A tryptophan in a loop, just after a proline, marks this site on a DUF427 domain-containing protein from Actinomycetota. The binder is a helical, 67-residue minibinder.

Target (possibly one domain of the protein): MARHGHRVDVRPSSRKVRVELDGTMVAESDQPLVLSETGLPDRYYLPTEDVEAELIGPTDTKTRCPYKGEAAHWSVSVDGLIHEDVAWSYPDPLPDVEPIRGLVAFYDERVDVIVDGERQDRPETPWSQAGAGESAHGKRG

Starting binder: GLSVEEMIRAAREALERGDFREFQRVLNELFERMLEEEENGEITEDEIYEIYDYLMALAWEEFERRR

Here is the predicted structure of the unmutated complex.
């Protein structure tokens, strides 16, 4: 549904999505949702039960989006190293994106995403650094 | 605290320095303030979307300049 020329769409995907950090599996799901948003890279939202790594949080980092709501953030521990704020979730999303409630997404900019066995290129965004928000971006196609 | 206008300025100044982390922090505070003002009838919902979209567009423009 579009609001003010901004579209957000959530749909299930038949793809198998795997997330890695430093070569270690963090999550793997065959039930991802894909969120597509105007001007932003697509994001995979995974059921929490498909996240294998220890989620640490919620951290003090929050982001707000008038189209999706407030995102809580999570760090991930891998081999004794803490990767700060690499994941987020919407515990109380706005109605148009209700299906993503409680699902976990990762910053593709800072993790390795593998889709059906194929490693994806990392997008470059203002939020490529730790602690940055996932918020809607105003980039126009 | 800061007014909406002062927060908008602070957000723009953070972008001018390339400080996207500070930008996000200010944007979060600004969004909370705008929701409060909207409940009080001091700002409209459309104005909230316009301000948010404007600042996000500036963030992308500054990011592309530094890329």
């Amino acid at each position: 549904m579009a609001r003010h020329g901004h579209r957000v769409d959530v749909r299930p995907s038949s793809r198998k999505v795997r997330v890695e950090l430093d070569g270690t599996m963090v999550a793997e799901s065959d039930q991802p949702l894909v969120l597509s948003e105007t001007g932003l890279p697509d994001r995979y939202y995974l059921p929490t039960e498909d996240v294998e790594a220890e989620l640490i949080g919620p951290t003090d980092t929050k982001t707000r989006c008038p189209y999706k709501g407030e995102a809580a953030h999570w760090s991930v521990s891998v081999d004794g190293l803490i990767h700060e704020d690499v994941a987020w979730s919407y515990p109380d999303p706005l109605p148009d994106v209700e299906p993503i409630r409680g699902l976990v997404a990762f910053y593709d900019e800072r993790v390795d995403v593998i889709v059906d066995g194929e490693r994806q290129d990392r997008p470059e965004t203002p939020w490529s650094q730790a602690g940055a928000g996932e918020s809607a971006h105003g980039k126009r196609g | 605290g800061l007014s909406v206008e002062e927060m908008i300025r602070a957000a723009r100044e953070a972008l001018e320095r390339g400080d996207f982390r500070e930008f996000q922090r200010v944007l979060n505070e600004l969004f909370e303030r705008m929701l409060e003002e909207e409940e009080n009838g001091e700002i409209t919902e459309d104005e909230i979307y316009e301000i948010y979209d404007y600042l996000m567009a500036l963030a992308w423009e500054e990011f592309e300049r530094r890329r």

All structures and binding changes are computed, not measured, and reflect how a prediction rates each variant's interface.

At the start, binder helix 2 meets the target strand around T63 and R64, helix 3 meets target R3, P66 and Y67, and both reach the tryptophan, W127. Each design edits the parent sequence, meaning the best so far, and is compared with it.

## Design 1: F31I

Binder F31, in helix 2, rests against target R64 and P66. What does a smaller, branched isoleucine do?

Result: The design comes out ahead in the prediction and becomes the parent sequence. I31 touches only R64, and binder Y49 loses its hydrogen bond to the P66 backbone, so the contacts do not explain the gain.

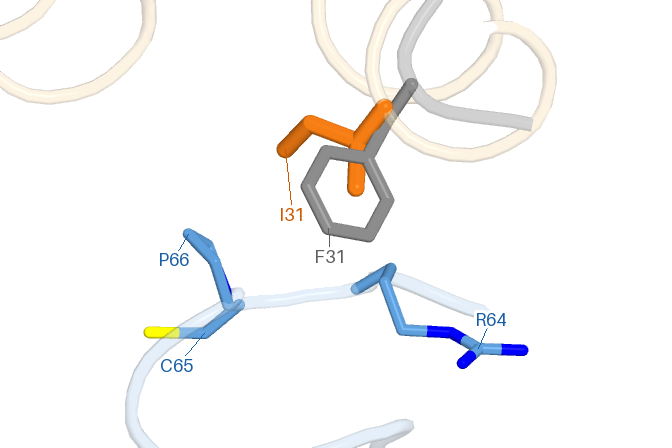
F31I, with the old side chain gray, the new one orange, and target R64, C65 and P66 blue. Only one of the repeated predictions is pictured each time, with dashes for its possible hydrogen bonds; the text counts only contacts that most of the models share.

## Design 2: R21I

Binder R21, in helix 2, grazes target A130 and G131. Does isoleucine make a difference?

Result: Predicted binding is about the same, and the edit is dropped. I21 settles against A130, while binder F20 reaches target Q129 and binder E32 forms a salt bridge with target R64. New contacts need not bring a benefit.

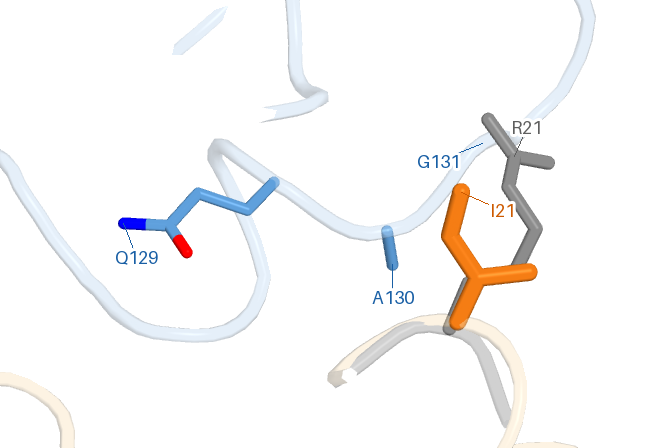
R21I beside target Q129, A130 and G131.

## Design 3: D46V

Binder D46, in helix 3, has no lasting contact with the target. What follows from a nonpolar valine?

Result: The prediction is level, so the parent sequence stands. V46 only brushes target H4, probably too lightly to matter. The salt bridge between binder E32 and target R64 appears here too.

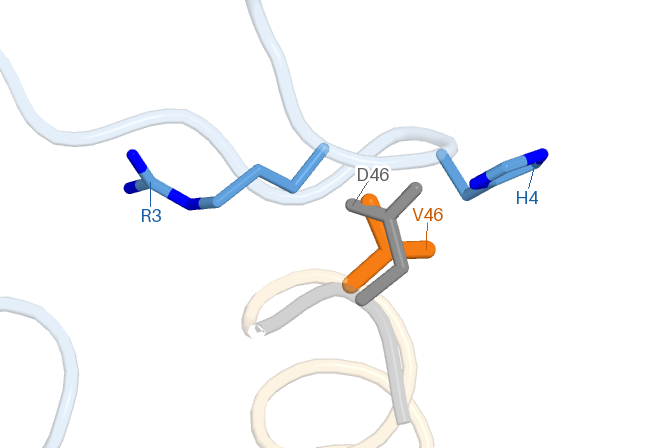
D46V near target R3 and H4.

## Design 4: E32Y

In the parent sequence, E32 of helix 2 has no consistent target partner. How does tyrosine fare?

Result: E32Y is predicted to stabilize the complex and is kept. The ring lies against target T63 and R64, and Y32 hydrogen-bonds to target E70. Offering that acid a donor in place of another negative charge plausibly helps. Elsewhere, binder I31 gains target P66, and binder Q24 trades its hydrogen bond to target W127 for packing.

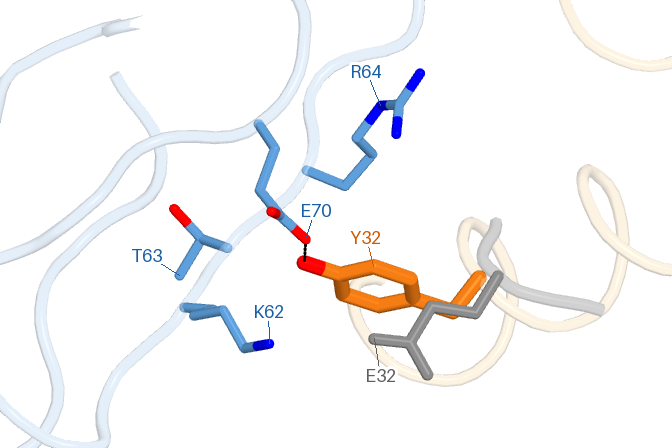
E32Y with target K62, T63, R64 and E70.

## Design 5: Y32R

Binder Y32 now engages target T63, R64 and E70. What happens with a positively charged arginine?

Result: This is expected to be a weaker binder, so Y32 stays. R32 touches only R64 and forms no salt bridge with E70. Losing tyrosine's contacts while bringing like charges together is the likely cost.

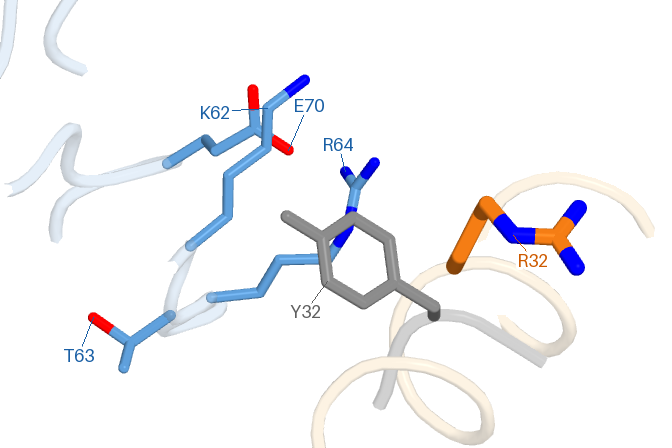
Y32R with target K62, T63, R64 and E70.

## Design 6: Y49F

Binder Y49, in helix 3, sits among target R3, H4, P66 and Y67. Does removing its hydroxyl matter?

Result: Little change is predicted, and the parent sequence keeps Y49. F49 loses H4 but holds the other partners, suggesting that the ring does most of the work.

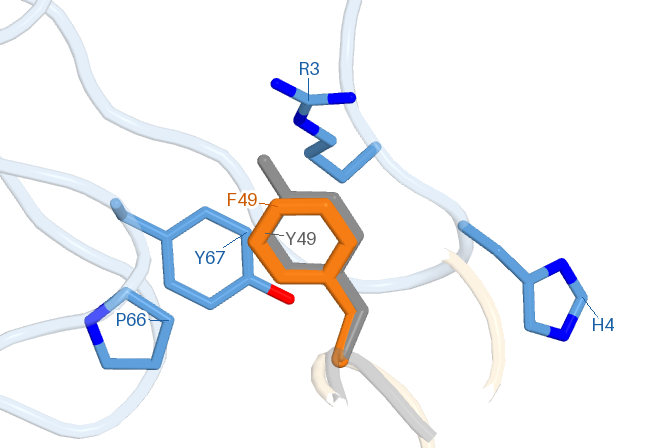
Y49F among target R3, H4, P66 and Y67.

## Design 7: I31G

Binder I31 leans on target R64 and P66. What is the effect of glycine?

Result: The edit is expected to hurt and is discarded. G31 scarcely reaches R64. Having no side chain, glycine probably gives up useful packing, and it may also loosen the helix.

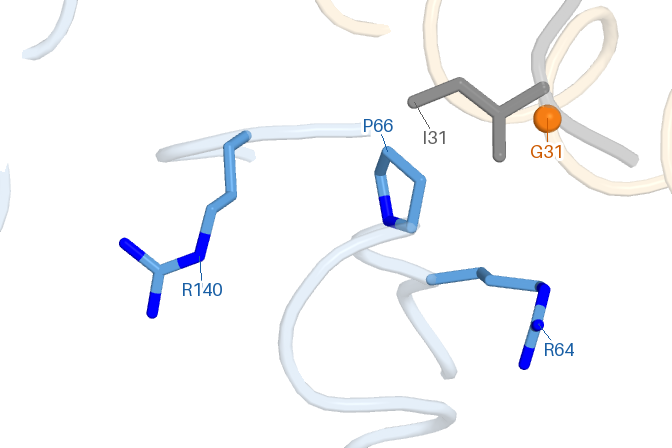
I31G with target R64, P66 and R140.

## Design 8: L35Y

Binder L35, in helix 2, contacts target R64. How does an aromatic side chain compare?

Result: The design is expected to be a stronger binder, and Y35 is carried forward. Its partner is still R64, so the contacts alone give no explanation. A flat ring may cover arginine better than leucine does.

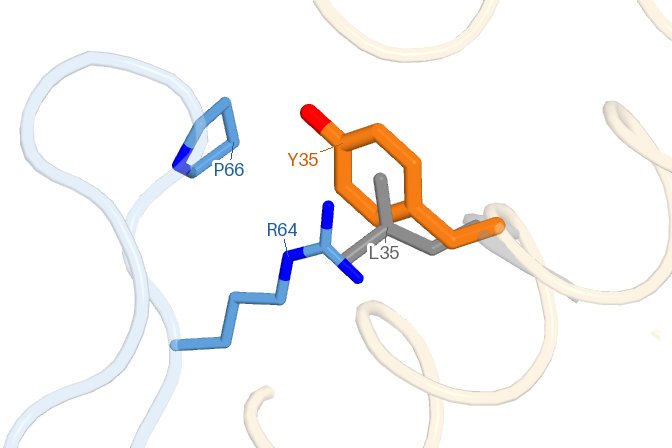
L35Y beside target R64 and P66.

## Design 9: W60M

Binder W60, in helix 3, hydrogen-bonds to the backbone of target G39 and lies against T125 and P126. What does a flexible methionine change?

Result: The design ties in the prediction, so W60 remains. M60 contacts target P126 and W127, and binder Y49 regains its bond to the target P66 backbone. Tryptophan's large ring appears dispensable here.

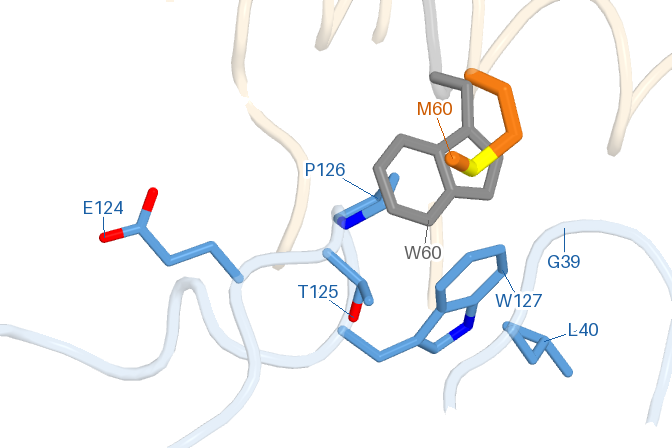
W60M with target G39, L40, T125, P126 and W127.

## Design 10: D53S

Binder D53, in helix 3, both touches and hydrogen-bonds to target Y67. How does a small, neutral serine do?

Result: It comes out behind in the prediction, and D53 is retained. S53 keeps the hydrogen bond but packs against target H4 instead of Y67. Aspartate's charge or longer reach may therefore matter beyond simply making that bond.

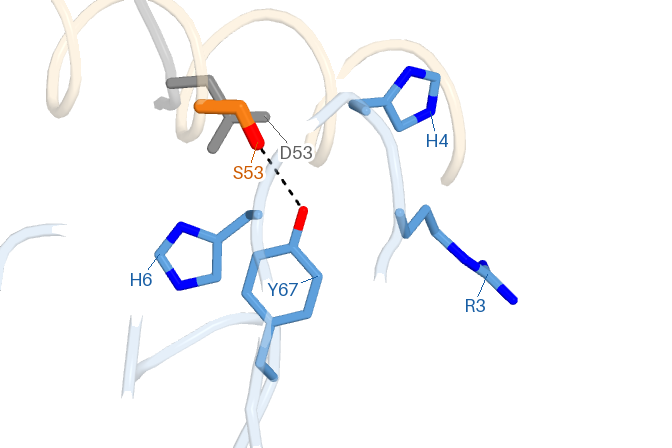
D53S near target R3, H4, H6 and Y67.

## Design 11: N28Y, Y52I and F63L

Binder N28, in helix 2, hydrogen-bonds to the target backbone at K62 and R64 and touches T63. In helix 3, binder Y52 meets target P66 and Y67, and binder F63 meets target E124, T125, P126 and Q129. What do these edits do together?

Result: The design is expected to be a far weaker binder and is rejected. It cannot be placed reliably on the target, so its contacts are unknown, and no single edit can be blamed.

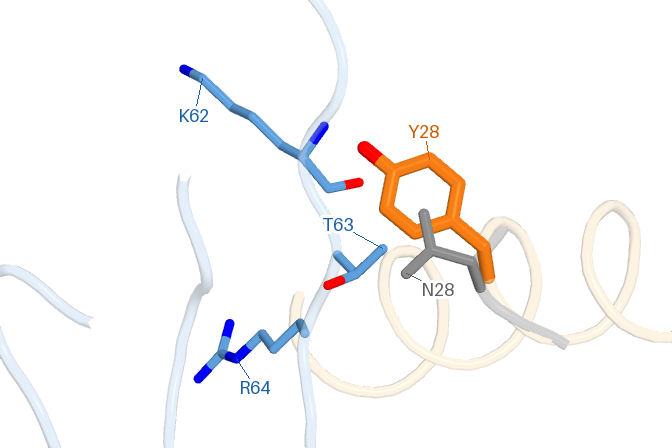
N28Y overlaid on the parent's pose, with target K62, T63 and R64.

## Design 12: Y49F

With Y35 in the parent sequence, binder Y49 hydrogen-bonds to target R3 while touching R3, H4, P66 and Y67. How does phenylalanine fare in this setting?

Result: Again the prediction hardly moves, and the edit is not kept. F49 gives up the hydrogen bond and H4, so both seem to contribute little.

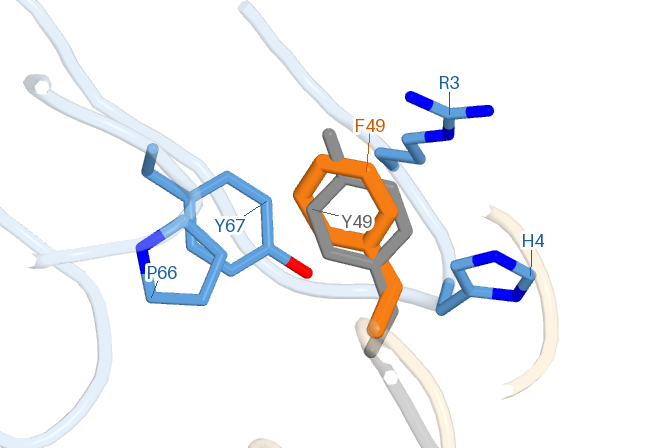
Y49F with target R3, H4, P66 and Y67.

## Design 13: N28W

Binder N28 bonds to the backbone on either side of target T63. What happens when tryptophan takes its place?

Result: N28W is predicted to destabilize the complex, so N28 stays. W28 still touches T63, but the bonds to target K62 and R64 vanish. Asparagine's small amide, both donor and acceptor, probably matches the strand as a bulky ring cannot.

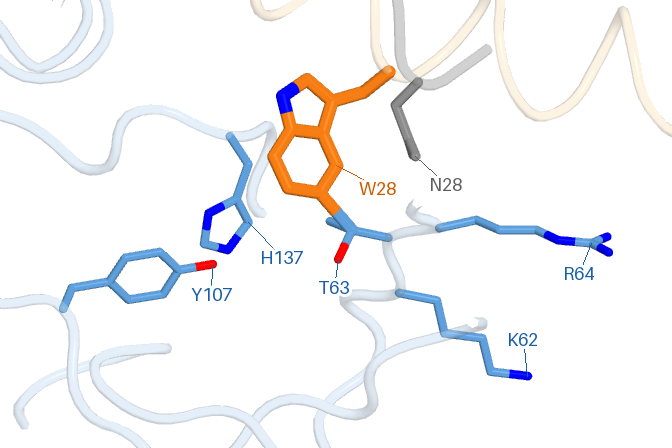
N28W with target K62, T63, R64, Y107 and H137.

## Design 14: A59M

Binder A59, in helix 3, touches target P126. What does a longer methionine do?

Result: The edit is expected to help and joins the parent sequence. M59 reaches target W127 as well as P126, and binder W60 gains target P41. The flexible, nonpolar chain likely covers ring surfaces beyond alanine's reach.

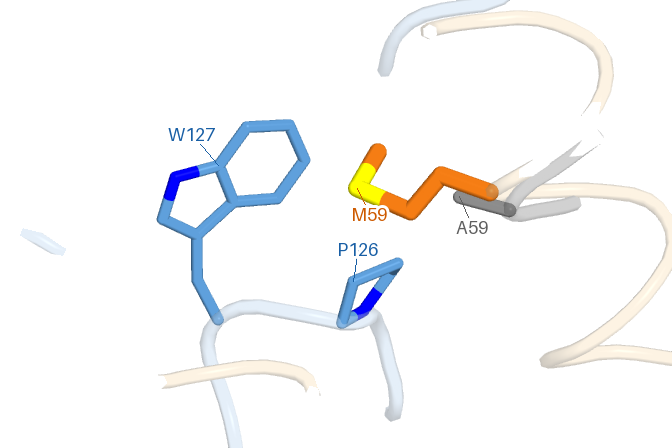
A59M beside target P126 and W127.

## Design 15: Y35F

Binder Y35 now lies against target R64 and P66. Does its hydroxyl count?

Result: Expected binding is essentially unchanged, and Y35 stays. F35 keeps the same partners, which suggests that the earlier advantage over leucine comes from the ring.

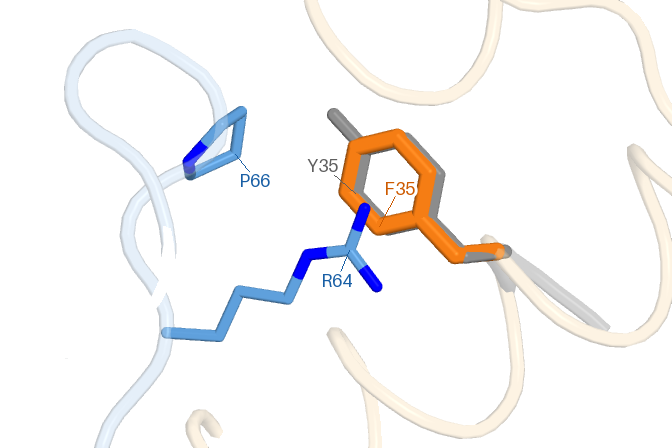
Y35F beside target R64 and P66.

## Design 16: Q24L, Y49F and W60L

Binder Q24, in helix 2, rests on target W127. Binder Y49 contacts target R3, P66 and Y67, while binder W60 spans target L40, P41 and T125 through W127. How does this combination fare?

Result: It comes out ahead in the prediction, and all three edits are kept. L24 stays on W127, F49 adds target M1, L60 shifts to target G39 and L40, and binder F20 gains target P126. Leucine may suit the W127 ring better than glutamine does, but no variant tests that alone. Y49F by itself is neutral in earlier designs, and the credit belongs to the set.

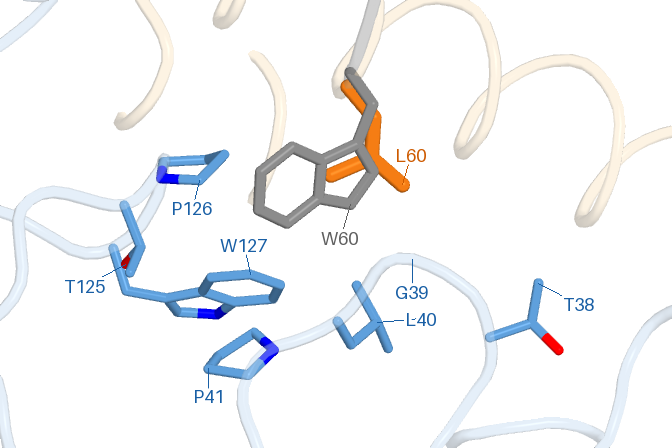
W60L with target G39, L40, P41, P126 and W127.

## Design 17: N28E, F63S and R66H

Binder N28 bonds to the target backbone at K62 and R64, and binder F63 covers target E124 through P126. Binder R66, in helix 3, has no regular target contact. What comes of editing all three?

Result: A weaker binder is predicted, and the parent sequence stands. E28 keeps the R64 bond but loses the one to K62, S63 only skims P126, and H66 still lacks a steady partner. Either loss could contribute, though the edits cannot be separated.

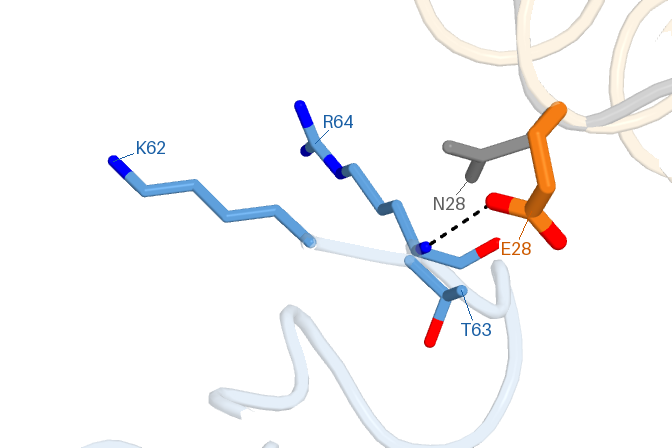
N28E beside target K62, T63 and R64.

## What the predictions favor

Design 16 is the best overall and is expected to be a far stronger binder than the start. It carries Q24L, F31I, E32Y, L35Y, Y49F, A59M and W60L.

Final binder: GLSVEEMIRAAREALERGDFREFLRVLNELIYRMYEEEENGEITEDEIFEIYDYLMALMLEEFERRR

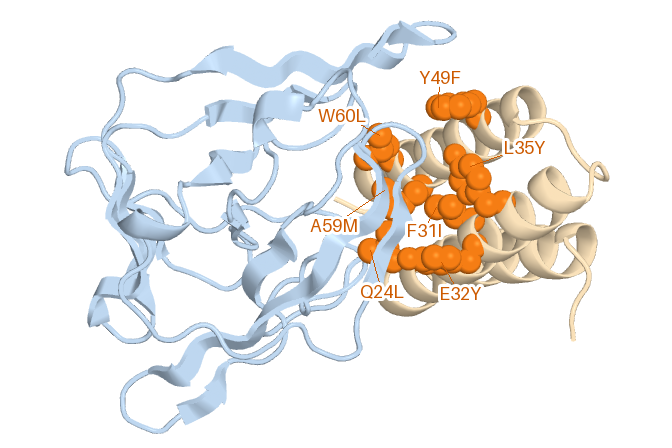
The final complex, with the target pale blue, the binder pale orange and side chains that differ from the start as orange spheres.

Along target K62 to P66, the predictions favor a binder with a backbone-bonding asparagine at 28, a branched hydrophobic residue at 31, a tyrosine at 32 that reaches target E70, and an aromatic ring at 35 against target R64. Around target P66 and Y67, the modelled interface rests on binder rings at 49 and 52 and aspartate at 53. The hydroxyls at binder 35 and 49 appear optional.

At target P126 and W127, the favored surface is nonpolar: binder F20, L24, M59 and F63, of which only M59 is supported by a single-edit comparison. Binder M56 and L60 cover target L40, and position 60 does not seem to need tryptophan.

In the binder, the predictions argue against glycine at 31, arginine at 32, serine at 53 and tryptophan at 28. Smaller residues at 52 and 63 are suspect, though they are tested only alongside edits to N28.